# Substitutions in a minibinder against a halobacterial DUF7344 protein

The target is a DUF7344 domain-containing protein from Halobacteria.

Target sequence: MFDALKHPYRRRILMLVSEDNPRDENEFNVEDLATENDDLELLTTELYHVHLPKLADAGYIEWDEDTHTIRRGPNFEEIAPLLRLMDNHQDELPDGWP

Starting minibinder: KRRTRRLLEELKEELEEFVRNNGFDPEAIIEFLERFFPKVDDEDSEQAKRVFRFLIKVLKELGGSFDPRRVVTLVLLLLEIFAEYAADDD

All structures and effects on binding described here are computed predictions rather than measurements.

## R53H+F66L

Binder Arg53 grazes target Glu92, and binder Phe66 rests on target Met1. For the R53H+F66L variant, the predicted strength of binding persists. His53 stays marginal and Leu66 only brushes Met1, suggesting that neither original contact matters much. The starting design remains the running best.

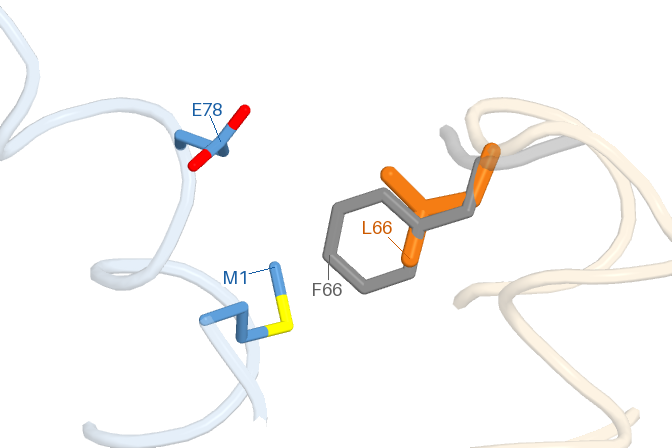
F66L beside target Met1 and Glu78, with the old side chain gray, the new one orange and target residues blue. The close-ups each come from a single predicted structure, whose polar contacts are dashed; the discussion ignores those that don't recur across predictions.

## L62W+L77R

Binder Leu62 lies against target Pro81 and Leu82, and binder Leu77 against target Phe2, Leu5 and Lys6. The computed verdict on L62W+L77R is greatly reduced binding. Trp62 keeps both partners, but Arg77 retains only Phe2. A positive charge probably suits this largely hydrophobic patch beside Lys6 poorly, though the bulky tryptophan may also contribute.

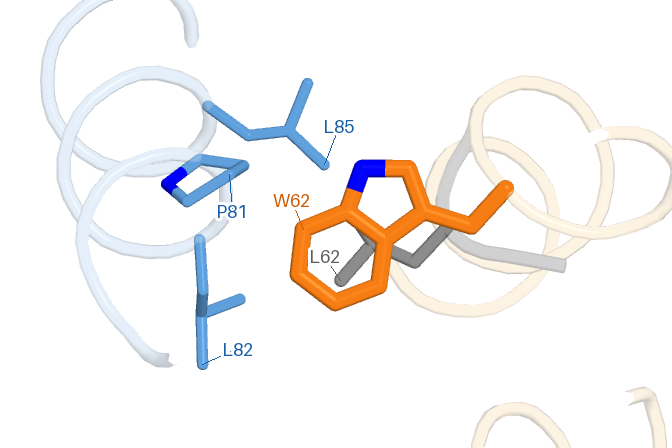
L62W with target Pro81, Leu82 and Leu85.

## R50K+R70L

Binder Arg50 touches target Glu92 and hydrogen-bonds to the backbone of target Asp91; binder Arg70 forms a salt bridge with target Glu78. With R50K+R70L applied, predicted binding is maintained. Both polar links disappear, but Leu70 meets target Phe2 and binder Arg53 pairs with Glu92, perhaps in compensation. The pair is not retained.

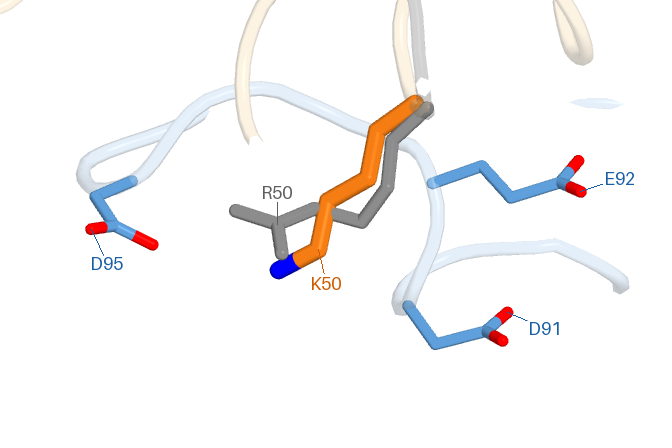
R50K with target Asp91, Glu92 and Asp95.

## R50Y+Y85T

This step replaces binder Arg50, the partner of target Asp91 and Glu92, and binder Tyr85, which covers target Pro94, Gly96, Trp97 and Pro98 and hydrogen-bonds to target Arg11 and the Pro98 backbone. Binding is modelled for R50Y+Y85T, which hurts it. The hydrogen bonds at both positions vanish, and short Thr85 reaches only Pro94 and Gly96. Lost reach or lost positive charge could be responsible.

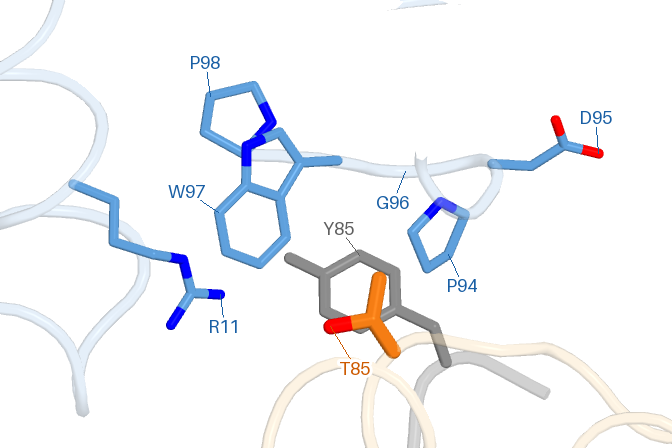
Y85T with target Arg11 and Pro94 to Pro98.

## Q47G+R50D+K57A+L77R

Binder Gln47 skims target Pro94 and Asp95, Arg50 and Lys57 engage target Glu92 and its neighbors, and Leu77 sits on target Phe2, Leu5 and Lys6. Next to the running best, this variant is predicted to bind far worse. No reliable complex emerges. Plausibly, Asp50 repels the acidic target residues, Ala57 forfeits a salt bridge, and Arg77 again fits poorly.

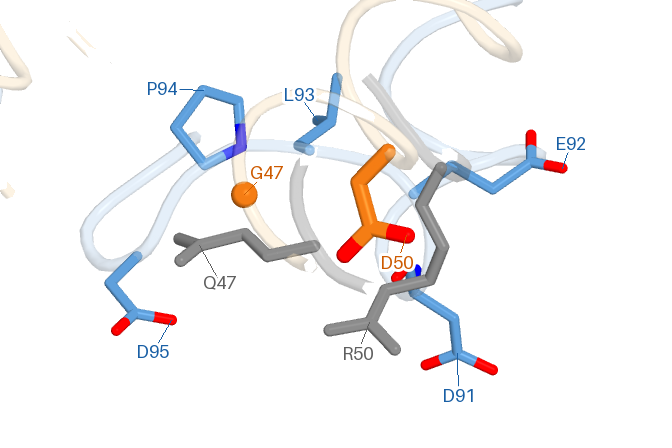
R50D and Q47G with target Asp91 to Asp95.

## V58I+R70K

Binder Val58 contacts target Leu85, while binder Arg70 pairs with target Glu78. For the V58I+R70K variant, the computed strength of binding holds steady. Ile58 keeps Leu85, and Lys70 preserves the salt bridge while adding target Met1 and Phe2. These conservative substitutions bring no evident advantage and are set aside.

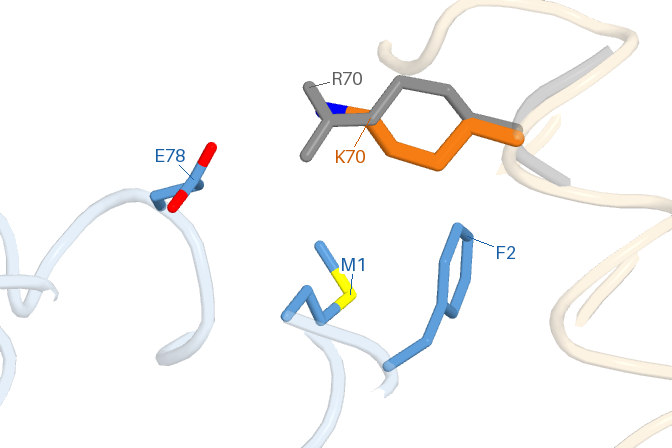
R70K with target Met1, Phe2 and Glu78.

## V58A+I81A+F82L+Y85Q

Binder Val58 touches target Leu85, and binder Ile81, Phe82 and Tyr85 surround Trp97 in the target's C-terminal tail. The predicted verdict is sharply reduced binding. The model finds no dependable arrangement of the chains. Every side chain shrinks, so the combined loss of hydrophobic surface is a likely cause, though no single substitution can be blamed.

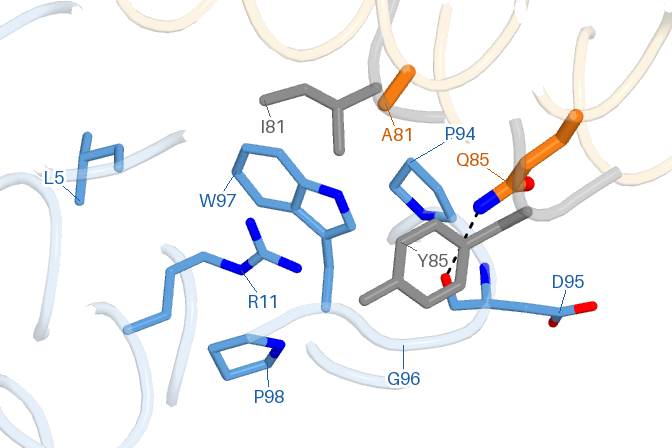
Y85Q and I81A with target Leu5, Arg11 and Pro94 to Pro98.

## R53M+E61Q

Binder Arg53 lies just within reach of target Glu92, and binder Glu61 leans on target Leu85. With R53M+E61Q applied, binding is expected to be maintained. Met53 only brushes Glu92, and Gln61 only brushes target Leu85 and His89. Neither original charge appears essential, and the running best stands.

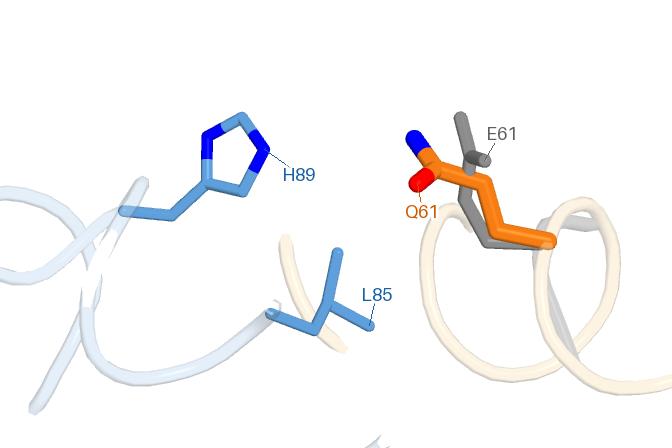
E61Q with target Leu85 and His89.

## F54M+L62V+L77F+F82D

These binder positions span the hydrophobic interface: Phe54 meets target Leu85, Met86, His89 and Leu93; Leu62 meets Pro81 and Leu82; Leu77 meets Phe2, Leu5 and Lys6; and Phe82 meets Leu93, Pro94 and Trp97. In the prediction, the combination badly hurts binding. No trustworthy pose remains. Burying Asp82 against nonpolar residues would be costly, but the other substitutions may share the responsibility.

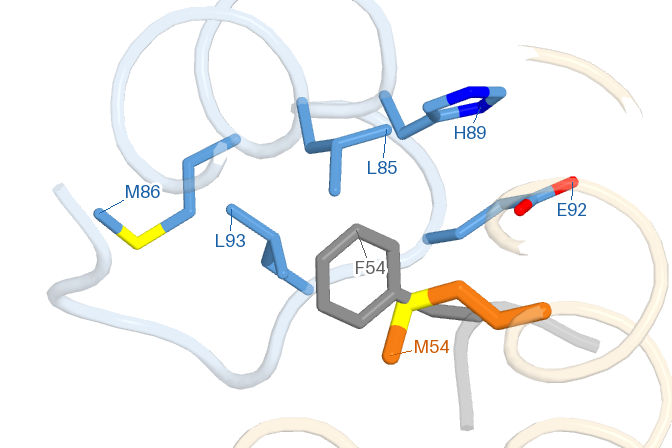
F54M with target Leu85, Met86, His89, Glu92 and Leu93.

## F66L+T73E+L77V+Y85Q

Binder Phe66, Thr73 and Leu77 contact the target's N-terminal residues, from Met1 to Lys6, while Tyr85 engages target Arg11 and the tail. Next to the running best, this variant is predicted to bind better, and it becomes the new running best.

Leu66 now touches target Glu78, Glu73 keeps Phe2, Val77 keeps Phe2 and Lys6, and Gln85 holds only Pro94. Elsewhere, binder Glu80 gains a salt bridge to target Lys6, Ile81 reaches target Leu5, and Phe54 reaches target Leu82. The smaller valine may let the helix settle differently, although no substitution is isolated. Tyr85's extensive contacts are evidently dispensable here.

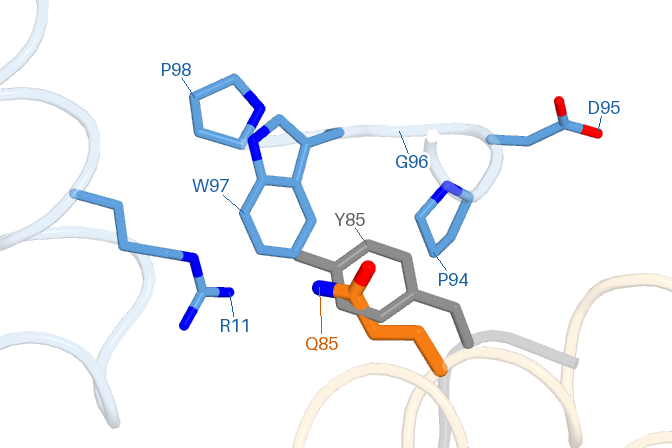
Y85Q with target Arg11 and Pro94 to Pro98.

## L66I+E73I

Binder Leu66 rests on target Glu78, and binder Glu73 on target Phe2. For the L66I+E73I variant, the predicted strength of binding shrinks. Ile73 keeps Phe2, but Ile66 has no stable partner, and binder Val77 and Glu80 both release target Lys6. The newly gained arrangement may depend on one or both replaced residues.

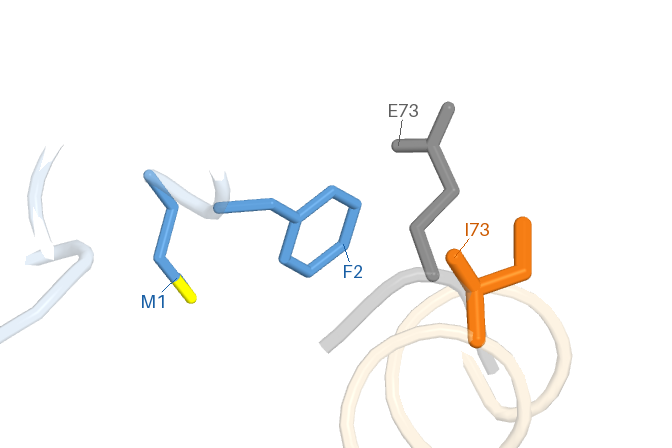
E73I with target Met1 and Phe2.

## Q47W+F54Q+K57L+R70Y

Binder Gln47 grazes target Pro94, Phe54 covers the target's hydrophobic patch from Leu82 to Leu93, and Lys57 and Arg70 form salt bridges to target Glu92 and Glu78. The modelled verdict is unchanged binding, so the running best stays.

Gln54 keeps only Met86 and Leu93, and both salt bridges go. However, Leu57 covers Leu85 and His89, Trp47 lies on Pro94 and hydrogen-bonds to the Asp95 backbone, and Tyr70 hydrogen-bonds to the backbone of target Glu78 and Ile79. These gains seemingly offset the losses.

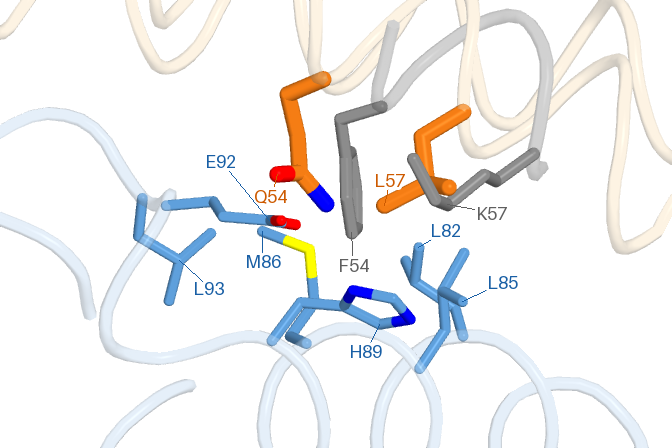
F54Q and K57L with target Leu82, Leu85, Met86, His89, Glu92 and Leu93.

## F54L+E73S+V77W+I81L

Binder Phe54 occupies the patch around target Leu85, Glu73 and Val77 share target Phe2, and Ile81 contacts target Leu5, Lys6 and Trp97. With these substitutions applied, predicted binding is greatly reduced. The complex can no longer be modelled with confidence. Tryptophan may be too large for position 77, though the other changes confound that reading.

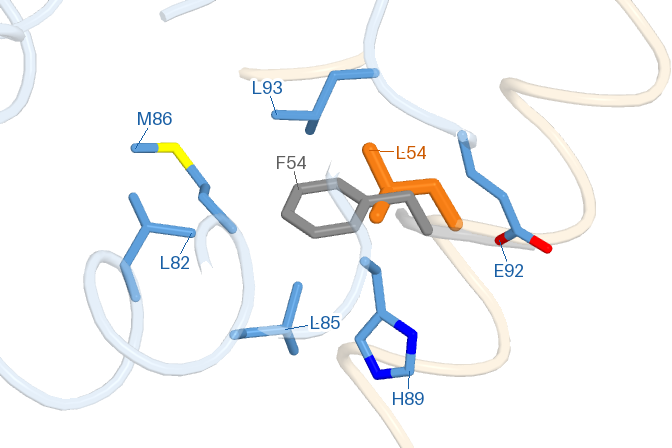
F54L with target Leu82, Leu85, Met86, His89, Glu92 and Leu93.

## K1S+D67T

Binder Lys1 and Asp67 lie in loops, without lasting target contacts. Binding is computed for K1S+D67T, which helps it, and the pair joins the running best. Ser1 and Thr67 make no lasting contacts either, so direct interactions do not explain the gain.

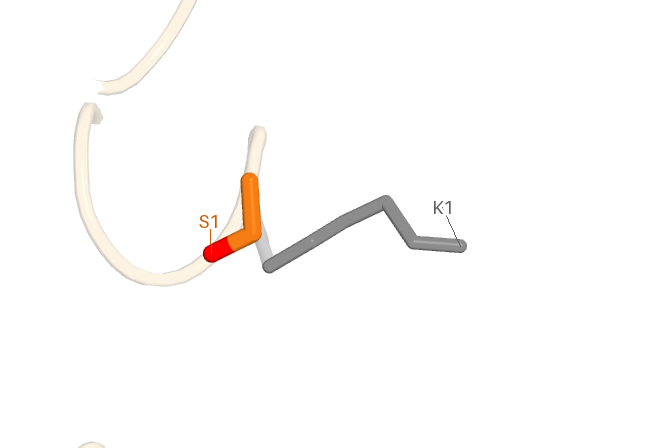
K1S, with no target residue near enough to be drawn.

## K57R+V58K+L66Y+E80G

Binder Lys57 and Glu80 pair with target Glu92 and Lys6, Val58 skims target Leu82 and Leu85, and Leu66 touches target Glu78. Next to the running best, this variant is expected to bind far worse. Its placement on the target is uncertain. Lys58 would bring charge near leucines, while Gly80 removes a salt bridge and may destabilize its helix.

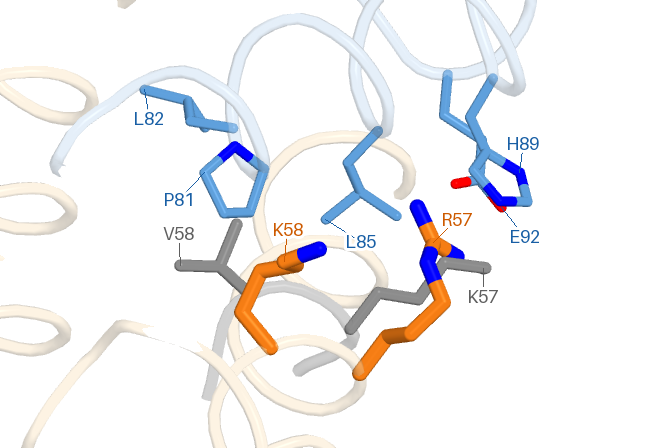
K57R and V58K laid onto the earlier design's pose, with target Pro81, Leu82, Leu85, His89 and Glu92.

## R50M+E73S

Binder Arg50 engages target Asp91 and Glu92, and binder Glu73 contacts target Phe2. For the R50M+E73S variant, the modelled strength of binding falls. Met50 spreads over Glu92, Leu93 and Pro94 but loses the hydrogen bond, and binder Arg53 loses a salt bridge to Glu92. Ser73 touches target Met1 and Phe2. The acidic stretch may prefer a cation at position 50, although the serine could also matter.

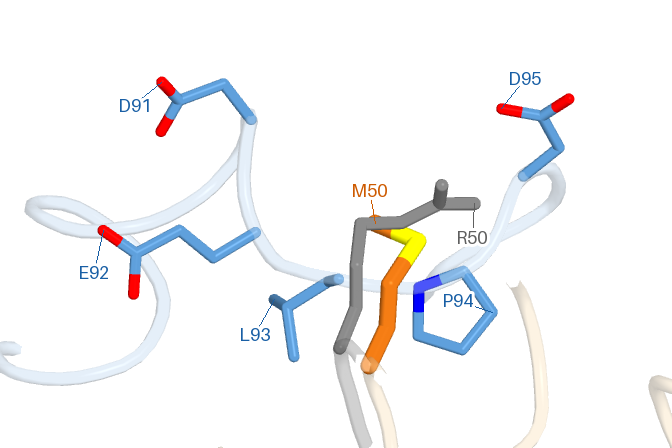
R50M with target Asp91 to Asp95.

## K57L+S65Y+L66M+F82Y

Binder Lys57 pairs with target Glu92, Ser65 grazes target Pro81, Leu66 touches target Glu78, and Phe82 contacts target Leu93, Pro94 and Trp97. The predicted verdict is reduced binding. Tyr65 settles on Pro81 and Tyr82 hydrogen-bonds to Trp97, but Tyr82 loses Leu93, Met66 makes only glancing contact, and binder positions 50, 53 and 57 all release Glu92. Leu57 was tolerated earlier, so its effect probably depends on the accompanying substitutions.

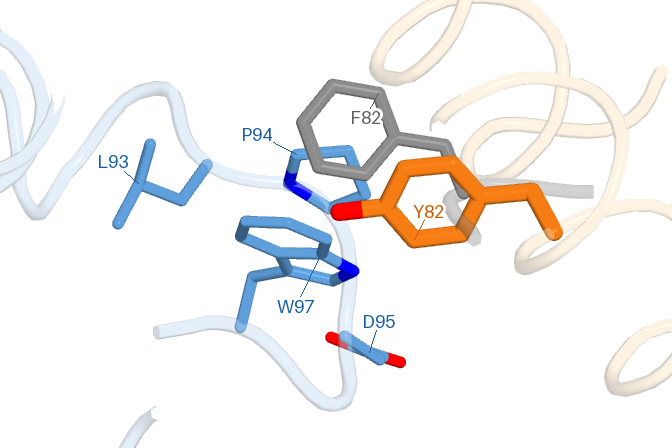
F82Y with target Leu93, Pro94, Asp95 and Trp97.

## The resulting design

The best design overall carries K1S+F66L+D67T+T73E+L77V+Y85Q. It is predicted to bind better than the starting design, through a confidently modelled interface.

Final sequence: SRRTRRLLEELKEELEEFVRNNGFDPEAIIEFLERFFPKVDDEDSEQAKRVFRFLIKVLKELGGSLTPRRVVELVLVLLEIFAEQAADDD

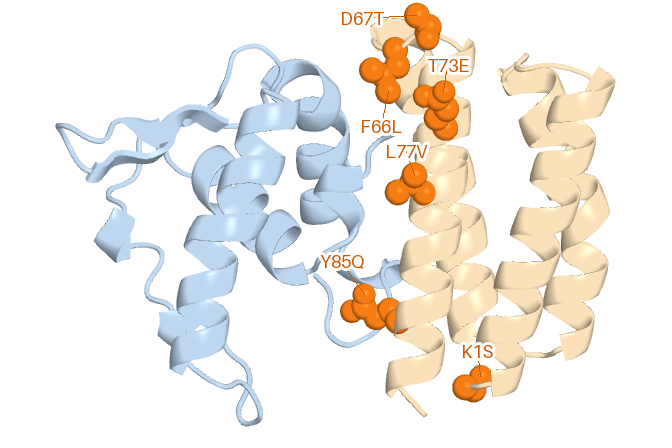
The final complex, with the target pale blue, the binder pale orange and side chains that differ from the start as orange spheres.

## What the predictions favor

The predictions favor a hydrophobic center on two binder helices. Phe54 and Leu62 cover the target surface around Leu82 and Leu85, Leu74 and Val77 meet target Phe2, and Ile81 and Phe82 hold target Trp97. Position 77 appears to suit a modest aliphatic side chain, while Phe54 proved replaceable only alongside new contacts elsewhere.

Around this center, they favor complementary charges: basic residues at binder positions 50 and 57 near target Asp91 and Glu92, and Glu80 opposite target Lys6. Glu73 and Leu66 are worth keeping together. Positions 53, 61 and 70 are permissive, and glutamine suffices at 85.

Choices to avoid, all inferred from combined substitutions, include arginine or aromatics at 77, loss of positive charge at 50, charges at 58 or 82, and shrinking several side chains around target Trp97 at once.